User: The target is an acyl carrier protein from Lysinibacillus: MDIREYVLTSLQEKHEIEKLENLDELNYVEEGYVDSFGLVQFVFDLEEQFNITFSDEEMMSKDFQIVGKLIQLIEDKLSNL

The starting antibody Fv, numbered sequentially along each chain, is: VH: EVQLQESGPSLVKPSQTLSLTCSVTGDSSRVYLLSWIRKFPGNKLEYMGYINFLGDTSYHPSLKSRISITRDTSKNQHYLQLSSVTTEDTATYYCANFILDYWGEGTLVTVSA VL: DIVLTQSPATLSVTPGDSVSLSCRASQSVSNNLHWYQQKSHESPRLLIKYASTLASGIPSRFSGSGSGTDFTLSINSVETEDFGMYFCQQQHGNQATFGGGTKLEIK

The two are predicted to dock like this:
């Protein structure tokens, strides 16, 4: 499945994404698309889906919470395999 | 590989606070992500709650007023406190990682007068 | 709350039989459904993750299928070490929940 499609579909399972423009700048944590449990589950879902591993530093970064930057991080990890 | 070990008292009186420690050792970079689960007599499992990599917690709604999960990352220890216990809190208590593929041995806690 | 209903509650079989255990969710959990085995005096052991992916070190006689609300754990040719409790567990919602379990026992 396409990385962008998987990320957005996973976030939409809890909430409808009402603004379709500029989705790459969406902070999915601050906007409430995931809660405390959901954030960790989302990380593990991404790792399983794409067979990648996020470091502690990556997961704790504010950039991790931004859709477009998260997608870029996943793309970068797949390129470095 | 990760090793998890629960410790604490095996007998607690009603109305007291149950306090357990989970000690984490091993080669996992995610030793700070732990869940607490308990198994009641009759083989029913209950997910009690967990703490995430930001230090935020999530608790079972029925326990939310009585439960506290904390950690000390410098000691690789996690703590469960359950206040105002009754005999219905008698269970085997486990710590486990978030995805529940590593579990501690479990510790039986009996709540009895 | 997502409720997981396992059936049957008890399944009595002879070693060598093939069996299927059912788990039904009260609402869709997509593929975020996992299977555990727990033998007497042991901690739960992960068998199947994400509905159908065999966990590391688990014999290939175990398999999982399903998505959404209907899930099945299959054991092809039950061995004597397979007797015990089997639980399904979901993490699709805002918290993990477990099914009530199926006891696999010797006939």
């Amino acid at each position: 499945m396409d990385i962008r499609e998987y990320v957005l579909t996973s976030l939409q399972e809890k909430h409808e994404i009402e603004k379709l423009e500029n989705l790459d700048e969406l902070n999915y944590v601050e906007e409430g698309y995931v809660d405390s449990f959901g954030l960790v589950q989302f990380v593990f879902d991404l790792e399983e889906q794409f067979n990648i591993t996020f470091s502690d530093e990556e997961m704790m970064s504010k950039d991790f919470q931004i859709v477009g930057k998260l997608i870029q991080l996943i793309e970068d990890k797949l390129s470095n395999l | 590989e990760v090793q998890l070990q629960e410790s604490g008292p095996s007998l607690v009186k009603p109305s007291q606070t149950l306090s357990l420690t989970c000690s984490v050792t091993g080669d996992s970079s995610r030793v700070y992500l732990l869940s607490w689960i308990r198994k009641f007599p009759g083989n029913k499992l209950e997910y009690m709650g967990y703490i995430n990599f930001l230090g935020d917690t999530s608790y079972h709604p029925s326990l939310k007023s009585r439960i506290s999960i904390t950690r000390d990352t410098s000691k690789n220890q996690h703590y469960l406190q359950l206040s105002s216990v009754t005999t219905e809190d008698t269970a085997t208590y486990y710590c486990a990682n978030f995805i529940l593929d590593y579990w501690g041995e479990g510790t039986l806690v009996t709540v009895s007068a | 709350d997502i409720v997981l209903t396992q059936s049957p509650a008890t399944l009595s079989v002879t070693p060598g039989d093939s069996v299927s255990l059912s788990c039904r969710a009260s609402q869709s959990v997509s593929n975020n459904l996992h299977w555990y085995q727990q033998k007497s005096h042991e901690s739960p052991r992960l068998l199947i993750k994400y509905a159908s992916t065999l966990a590391s070190g688990i014999p290939s006689r175990f398999s999982g299928s399903g998505s959404g609300t209907d899930f099945t754990l299959s054991i092809n040719s039950v061995e004597t070490e397979d007797f015990g409790m089997y639980f399904c567990q979901q993490q699709h919602g805002n918290q993990a929940t477990f099914g009530g379990g199926t006891k696999l026992e010797i006939k």

Model: Every structure and binding effect discussed here comes from prediction rather than measurement.

User: Is predicted binding worse or better with R to Y at position H:30 and N to Y at position L:94?

Model: Much worse. H:R30, in CDR-H1, forms a salt bridge with target E47, hydrogen-bonds to the F54 backbone and rests against F44 and M59. L:N94, in CDR-L3, touches target D35. The variant cannot be placed reliably, so its contacts are unknown and neither mutation can be singled out. The starting design remains the template.

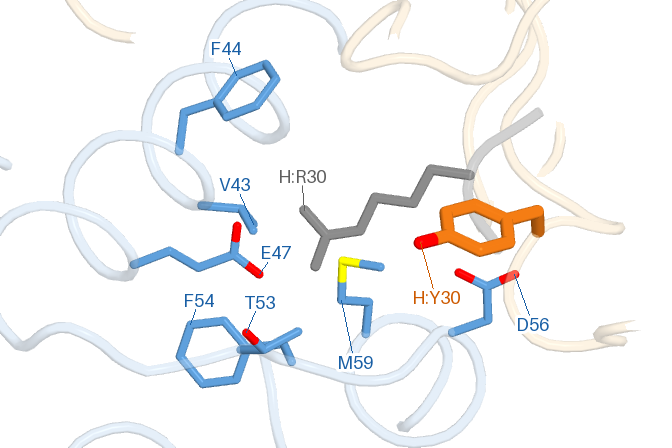
R to Y at H:30 near target F44, E47, F54 and M59, with the old side chain gray, the new one orange and target residues blue. Here and below, any dashes link polar atoms that lie close in one sampled model; a bond that most other predictions lack is treated as absent in the text.

User: Do N to A at position H:52 and N to H at position L:32 leave affinity intact?

Model: Predicted affinity actually increases. In CDR-H2, alanine gives up the asparagine's hydrogen bonds to target S36 and only grazes the surface. In CDR-L1, histidine keeps the hydrogen bond to target D45 and lays its ring against Q41 and D45. That added contact may help, but the mutations are not separated. This variant becomes the template.

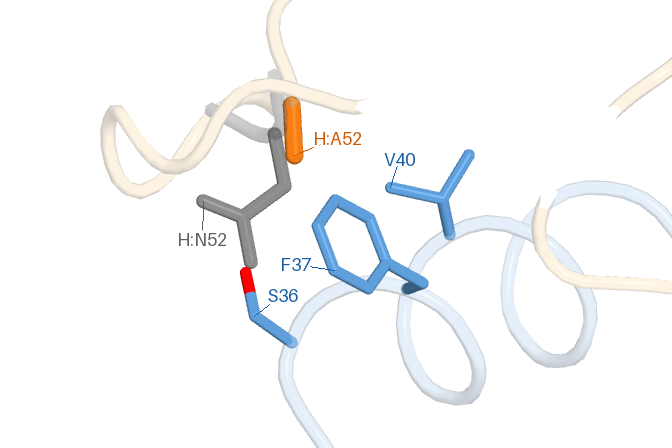
N to A at H:52 beside target S36, F37 and V40.

User: Does K to L at position L:49 weaken binding?

Model: Yes, sharply, according to the prediction. This framework lysine forms a salt bridge with target E48, which leucine hardly reaches. An uncharged, greasy side chain probably suits this acidic patch poorly. The lysine stays.

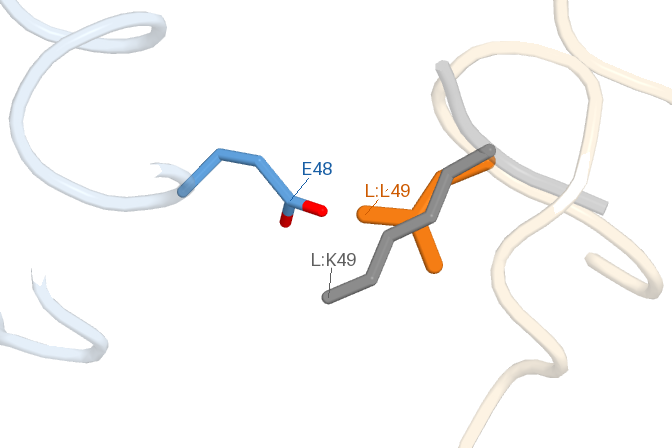
K to L at L:49 beside target E48.

User: Tell me what A to G at position H:52 and Y to R at position L:50 do to affinity.

Model: They lower it in the model. L:Y50, in CDR-L2, hydrogen-bonds to target D45 and the backbone of F44 and D45, and lies against E48. Arginine exchanges all that for a salt bridge with E48. Glycine, like alanine, only skims S36. The binder also shifts, and H:R30 loses its bond to the target's F54 backbone. Neither mutation is kept.

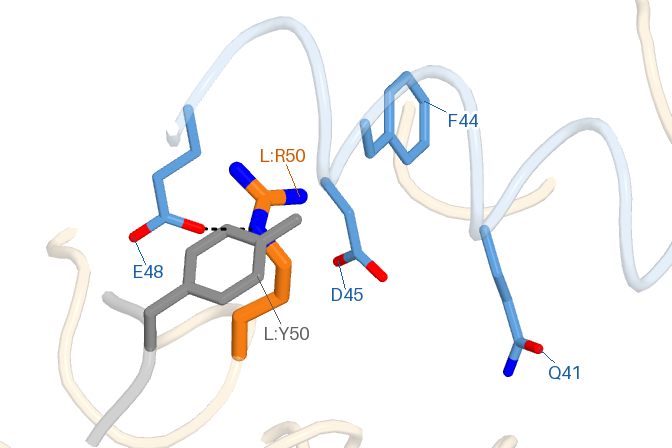
Y to R at L:50 near target Q41, F44, D45 and E48.

User: Should L to A at position H:33 go into the affinity-maturation round?

Model: No; it is predicted to undermine binding badly. This CDR-H1 leucine covers target V40 and F44, while alanine reaches only V40. Nearby, H:Y32 finds new contacts, but H:R30 loses F44 and the F54 backbone. Leucine's bulk seems to help seat the loop on this hydrophobic patch.

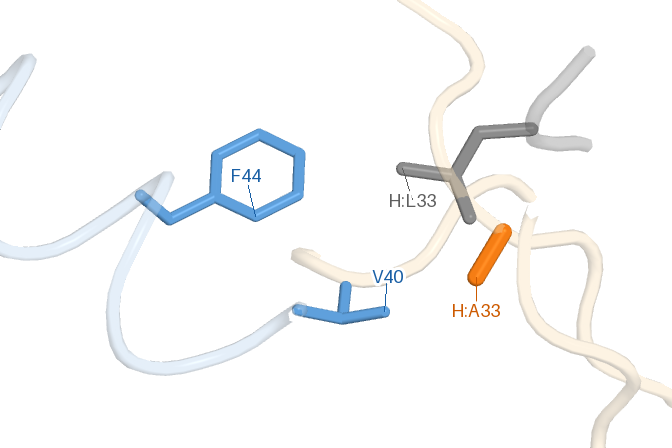
L to A at H:33 beside target V40 and F44.

User: Is binding worse or better with F to Y at position H:53 and N to K at position L:94?

Model: Better, as computed. In CDR-H2, tyrosine keeps the ring against target V40 and M59, trading L39 and V43 for S36 and M60. L:K94 retains the contact asparagine now makes with F37 and adds a salt bridge to D35. H:Y32 also gains V40, M59 and a hydrogen bond to target D56. Either mutation could be responsible, and both join the template.

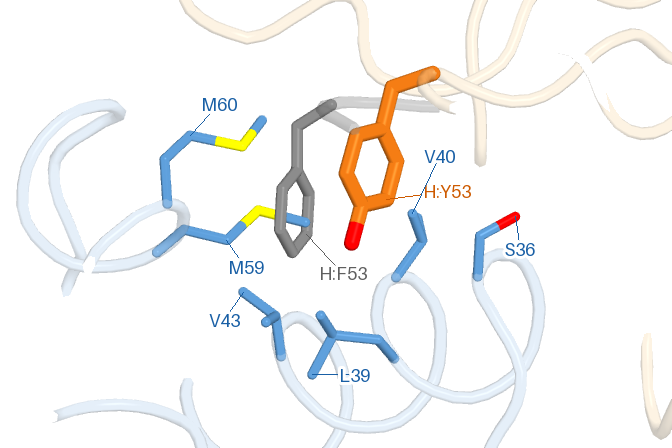
F to Y at H:53 among target S36, L39, V40, V43, M59 and M60.

User: Does Y to S at position H:50 leave affinity intact?

Model: Yes, predicted affinity is about the same. Both side chains touch target F37 from CDR-H2. H:A52 and H:S58 gain contact with F37 as H:F98 and L:Q91 lose it, so this ring appears dispensable. With no clear gain, the template keeps tyrosine.

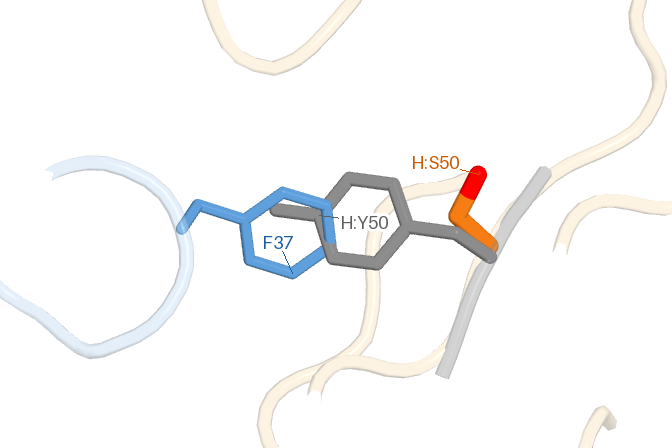
Y to S at H:50 beside target F37.

User: Do L to Y at position H:33 and L to F at position H:54 weaken binding?

Model: Yes, the model has it far weaker. H:33, now against target F37, adds V40 as tyrosine. H:54, in CDR-H2, keeps S36 and adds L39 and a backbone hydrogen bond to S36. However, H:Y32 and H:Y53 both lose V40, so the larger rings may displace useful neighbours. Both mutations are dropped.

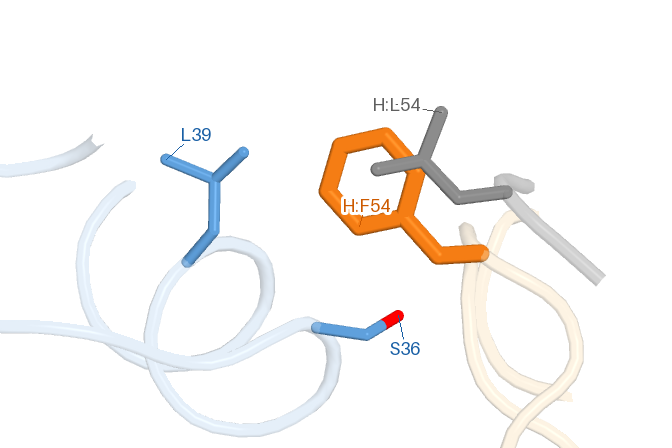
L to F at H:54 beside target S36 and L39.

User: Tell me what Y to R at position L:50 and G to M at position L:93 do to affinity.

Model: They lower the predicted affinity greatly. Arginine pairs with target D45 this time, but loses the tyrosine's contact with F44 and bond to the D45 backbone, while L:T53 lets go of E48. Methionine in CDR-L3 only brushes F37, much as glycine does. Both variants with L:R50 fare worse, suggesting that charge cannot replace the tyrosine's fit, though neither isolates it. The template stands.

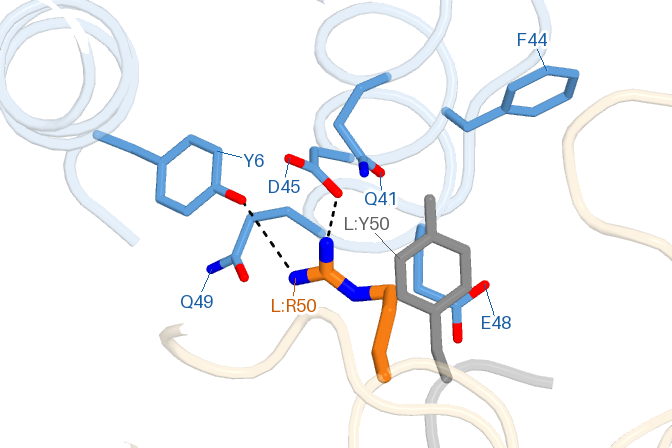
Y to R at L:50 near target F44, D45, E48 and Q49.

User: Should R to L at position H:30 and L to S at position H:33 go into affinity maturation?

Model: No; they are expected to damage binding severely. They remove the arginine that binds target E47 and the F54 backbone, along with the leucine against F37. The model finds no dependable arrangement of the complex, so there are no new contacts to interpret.

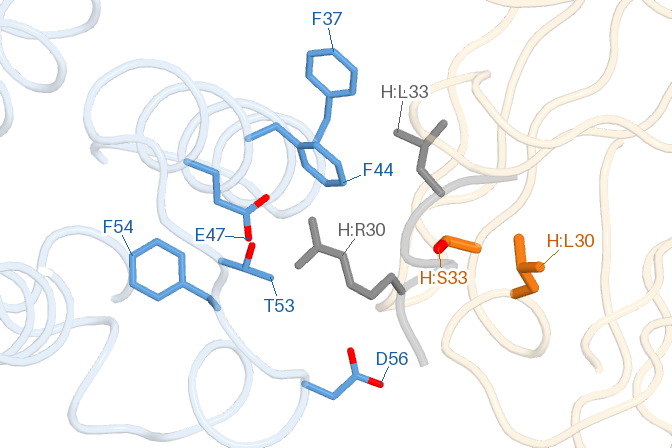
R to L at H:30 and L to S at H:33, laid onto the template's pose near target F37, F44, E47 and F54.

User: Is binding worse or better with Y to L at position H:53?

Model: Far worse, by prediction. Leucine keeps target M59 and M60 and picks up L39, but loses S36 and V40. H:Y32 also loses V40, M59 and its hydrogen bond to target D56. Since phenylalanine and tyrosine both reach V40, a broad ring seems to matter beyond hydrophobicity alone. Tyrosine stays.

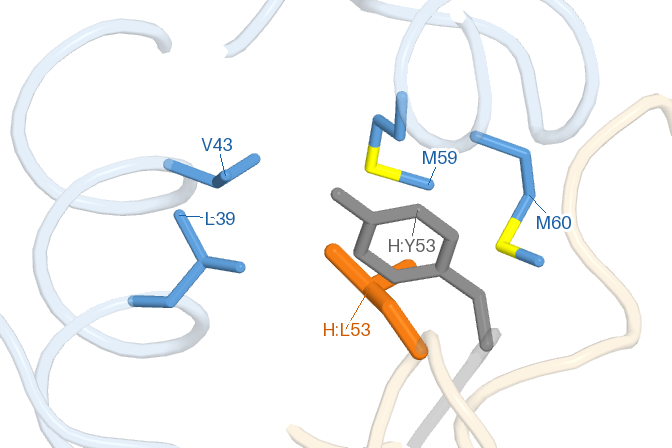
Y to L at H:53, with the template laid onto the new pose, near target L39, V43, M59 and M60.

User: Does Y to H at position H:32 leave affinity intact?

Model: No, computed affinity drops steeply. This CDR-H1 tyrosine spreads across target V40, F44, D56, M59 and M60 and hydrogen-bonds to D56. Histidine preserves only the hydrogen bond. The smaller, more polar ring probably leaves the hydrophobic surface poorly covered, so it is rejected.

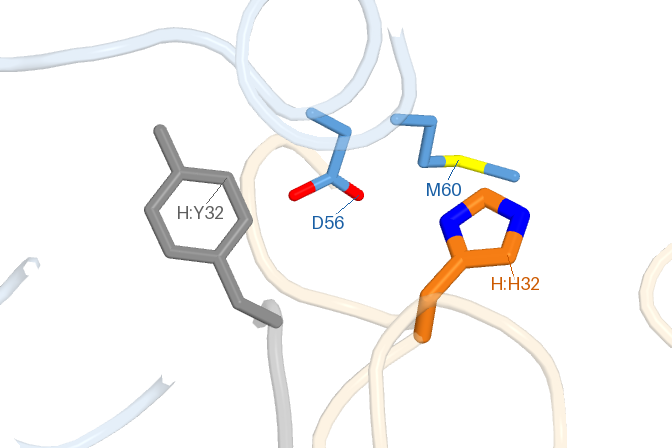
Y to H at H:32, with the template laid onto the new pose, near target D56 and M60.

User: Does S to T at position H:29 weaken binding?

Model: Yes, greatly, in the prediction. This CDR-H1 serine is only marginally in contact with target D56, whereas threonine makes a backbone-to-backbone hydrogen bond with it. H:R30 gains F44 and M59, but H:Y32 loses V40, M59 and its bond to D56. The branched side chain may reposition the loop, though these exchanges do not fully explain so large a drop. Serine stays.

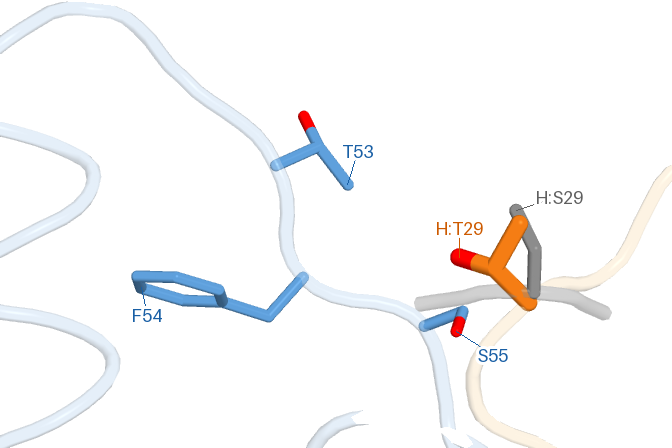
S to T at H:29, with the template laid onto the new pose, near target T53, F54 and S55.

User: Tell me what L to D at position H:54 does to affinity.

Model: It raises the predicted affinity. Leucine merely leans on target S36, while aspartate hydrogen-bonds to it, plausibly a better match for a hydroxyl. H:D56 gives up its own bond to S36 and H:Y53 loses M59, while L:Y50 gains a bond to the F44 backbone. This variant is the new template.

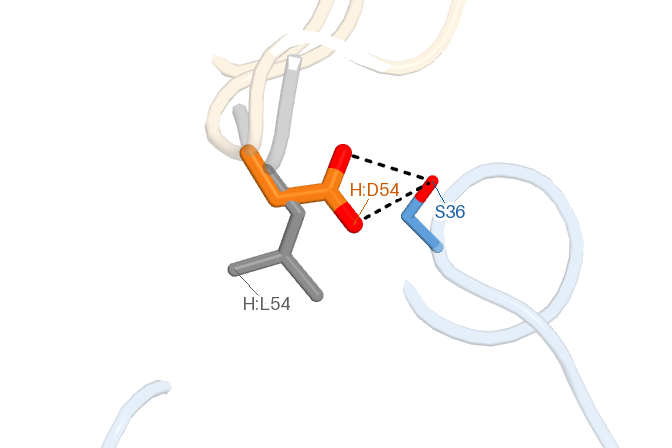
L to D at H:54 beside target S36.

User: Should F to I at position H:98 and K to N at position L:94 go into affinity maturation?

Model: No; the model suggests they seriously undermine binding. H:F98, in CDR-H3, sits against target F37, V40, Q41 and F44, and L:K94 pairs with D35. With both replaced, no trustworthy complex emerges. Earlier templates dock with L:N94, which casts suspicion on losing the ring without proving it responsible.

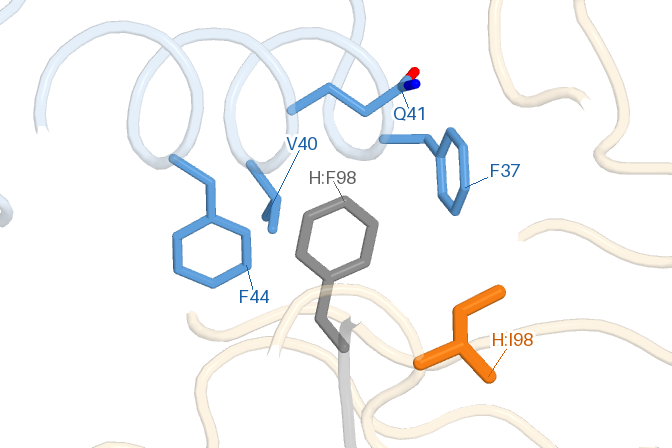
F to I at H:98 among target F37, V40, Q41 and F44.

User: Is binding worse or better with R to L at position H:30 alone?

Model: Worse, the prediction says. Arginine touches target F44 and binds E47 and the F54 backbone, while leucine makes no lasting contact. H:Y32 also loses V40, F44 and M60. The long, charged side chain probably anchors this loop, and it stays.

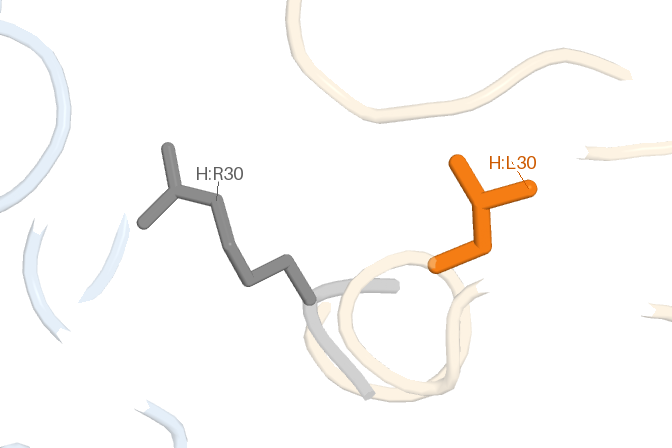
R to L at H:30, with the template laid onto the new pose and no target residue close enough to draw.

User: Do A to Q at position H:52 and F to S at position H:98 leave affinity intact?

Model: No, predicted affinity falls heavily. H:A52 just grazes target S36, while H:F98 fills the space by F37, V40, Q41 and F44. A small, polar serine is unlikely to fill it, and glutamine might crowd S36, but the variant's placement is too uncertain to tell. Neither is kept.

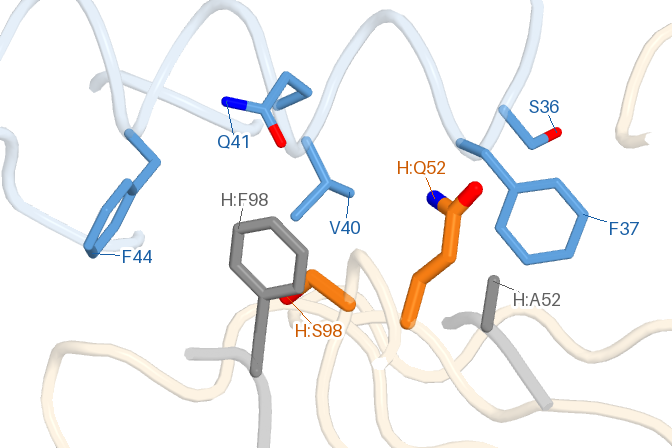
F to S at H:98 and A to Q at H:52 near target S36, F37, V40, Q41 and F44.

User: Which design is best overall, and what does this target want from a binder?

Model: The best carries H:A52, H:Y53, H:D54, L:H32 and L:K94. Its interface is modelled with confidence, and its predicted binding is far better than the starting design's: VH: EVQLQESGPSLVKPSQTLSLTCSVTGDSSRVYLLSWIRKFPGNKLEYMGYIAYDGDTSYHPSLKSRISITRDTSKNQHYLQLSSVTTEDTATYYCANFILDYWGEGTLVTVSA VL: DIVLTQSPATLSVTPGDSVSLSCRASQSVSNHLHWYQQKSHESPRLLIKYASTLASGIPSRFSGSGSGTDFTLSINSVETEDFGMYFCQQQHGKQATFGGGTKLEIK

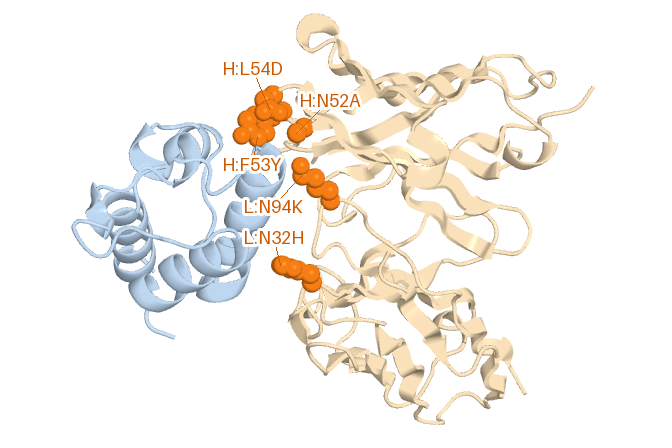
The final complex, with the target pale blue, the binder pale orange and side chains that differ from the start as orange spheres.

The predictions favor large rings over the target's hydrophobic surface of F37, V40, F44, M59 and M60. These are tyrosines at H:32 and H:53 and, on less direct evidence, phenylalanine at H:98, supported by leucine at H:33.

Around that surface they favor matched polar partners: H:R30 for target E47 and the F54 backbone, H:D54 for S36, and a lysine at L:49 near E48, although its salt bridge comes and goes. L:Y50 and L:H32 at target D45, and L:K94 at D35, also belong to the best design, but are only tested in pairs of mutations. H:50 tolerates serine, and H:D56 remains close to the like charge of target D35, an untested possible weakness.

The predictions argue against shrinking H:32, H:33 or H:53, replacing H:R30 or L:K49 with leucine, or putting threonine at H:29. They also give little reason to pursue a new salt bridge or hydrogen bond that comes at the cost of a well-seated tyrosine.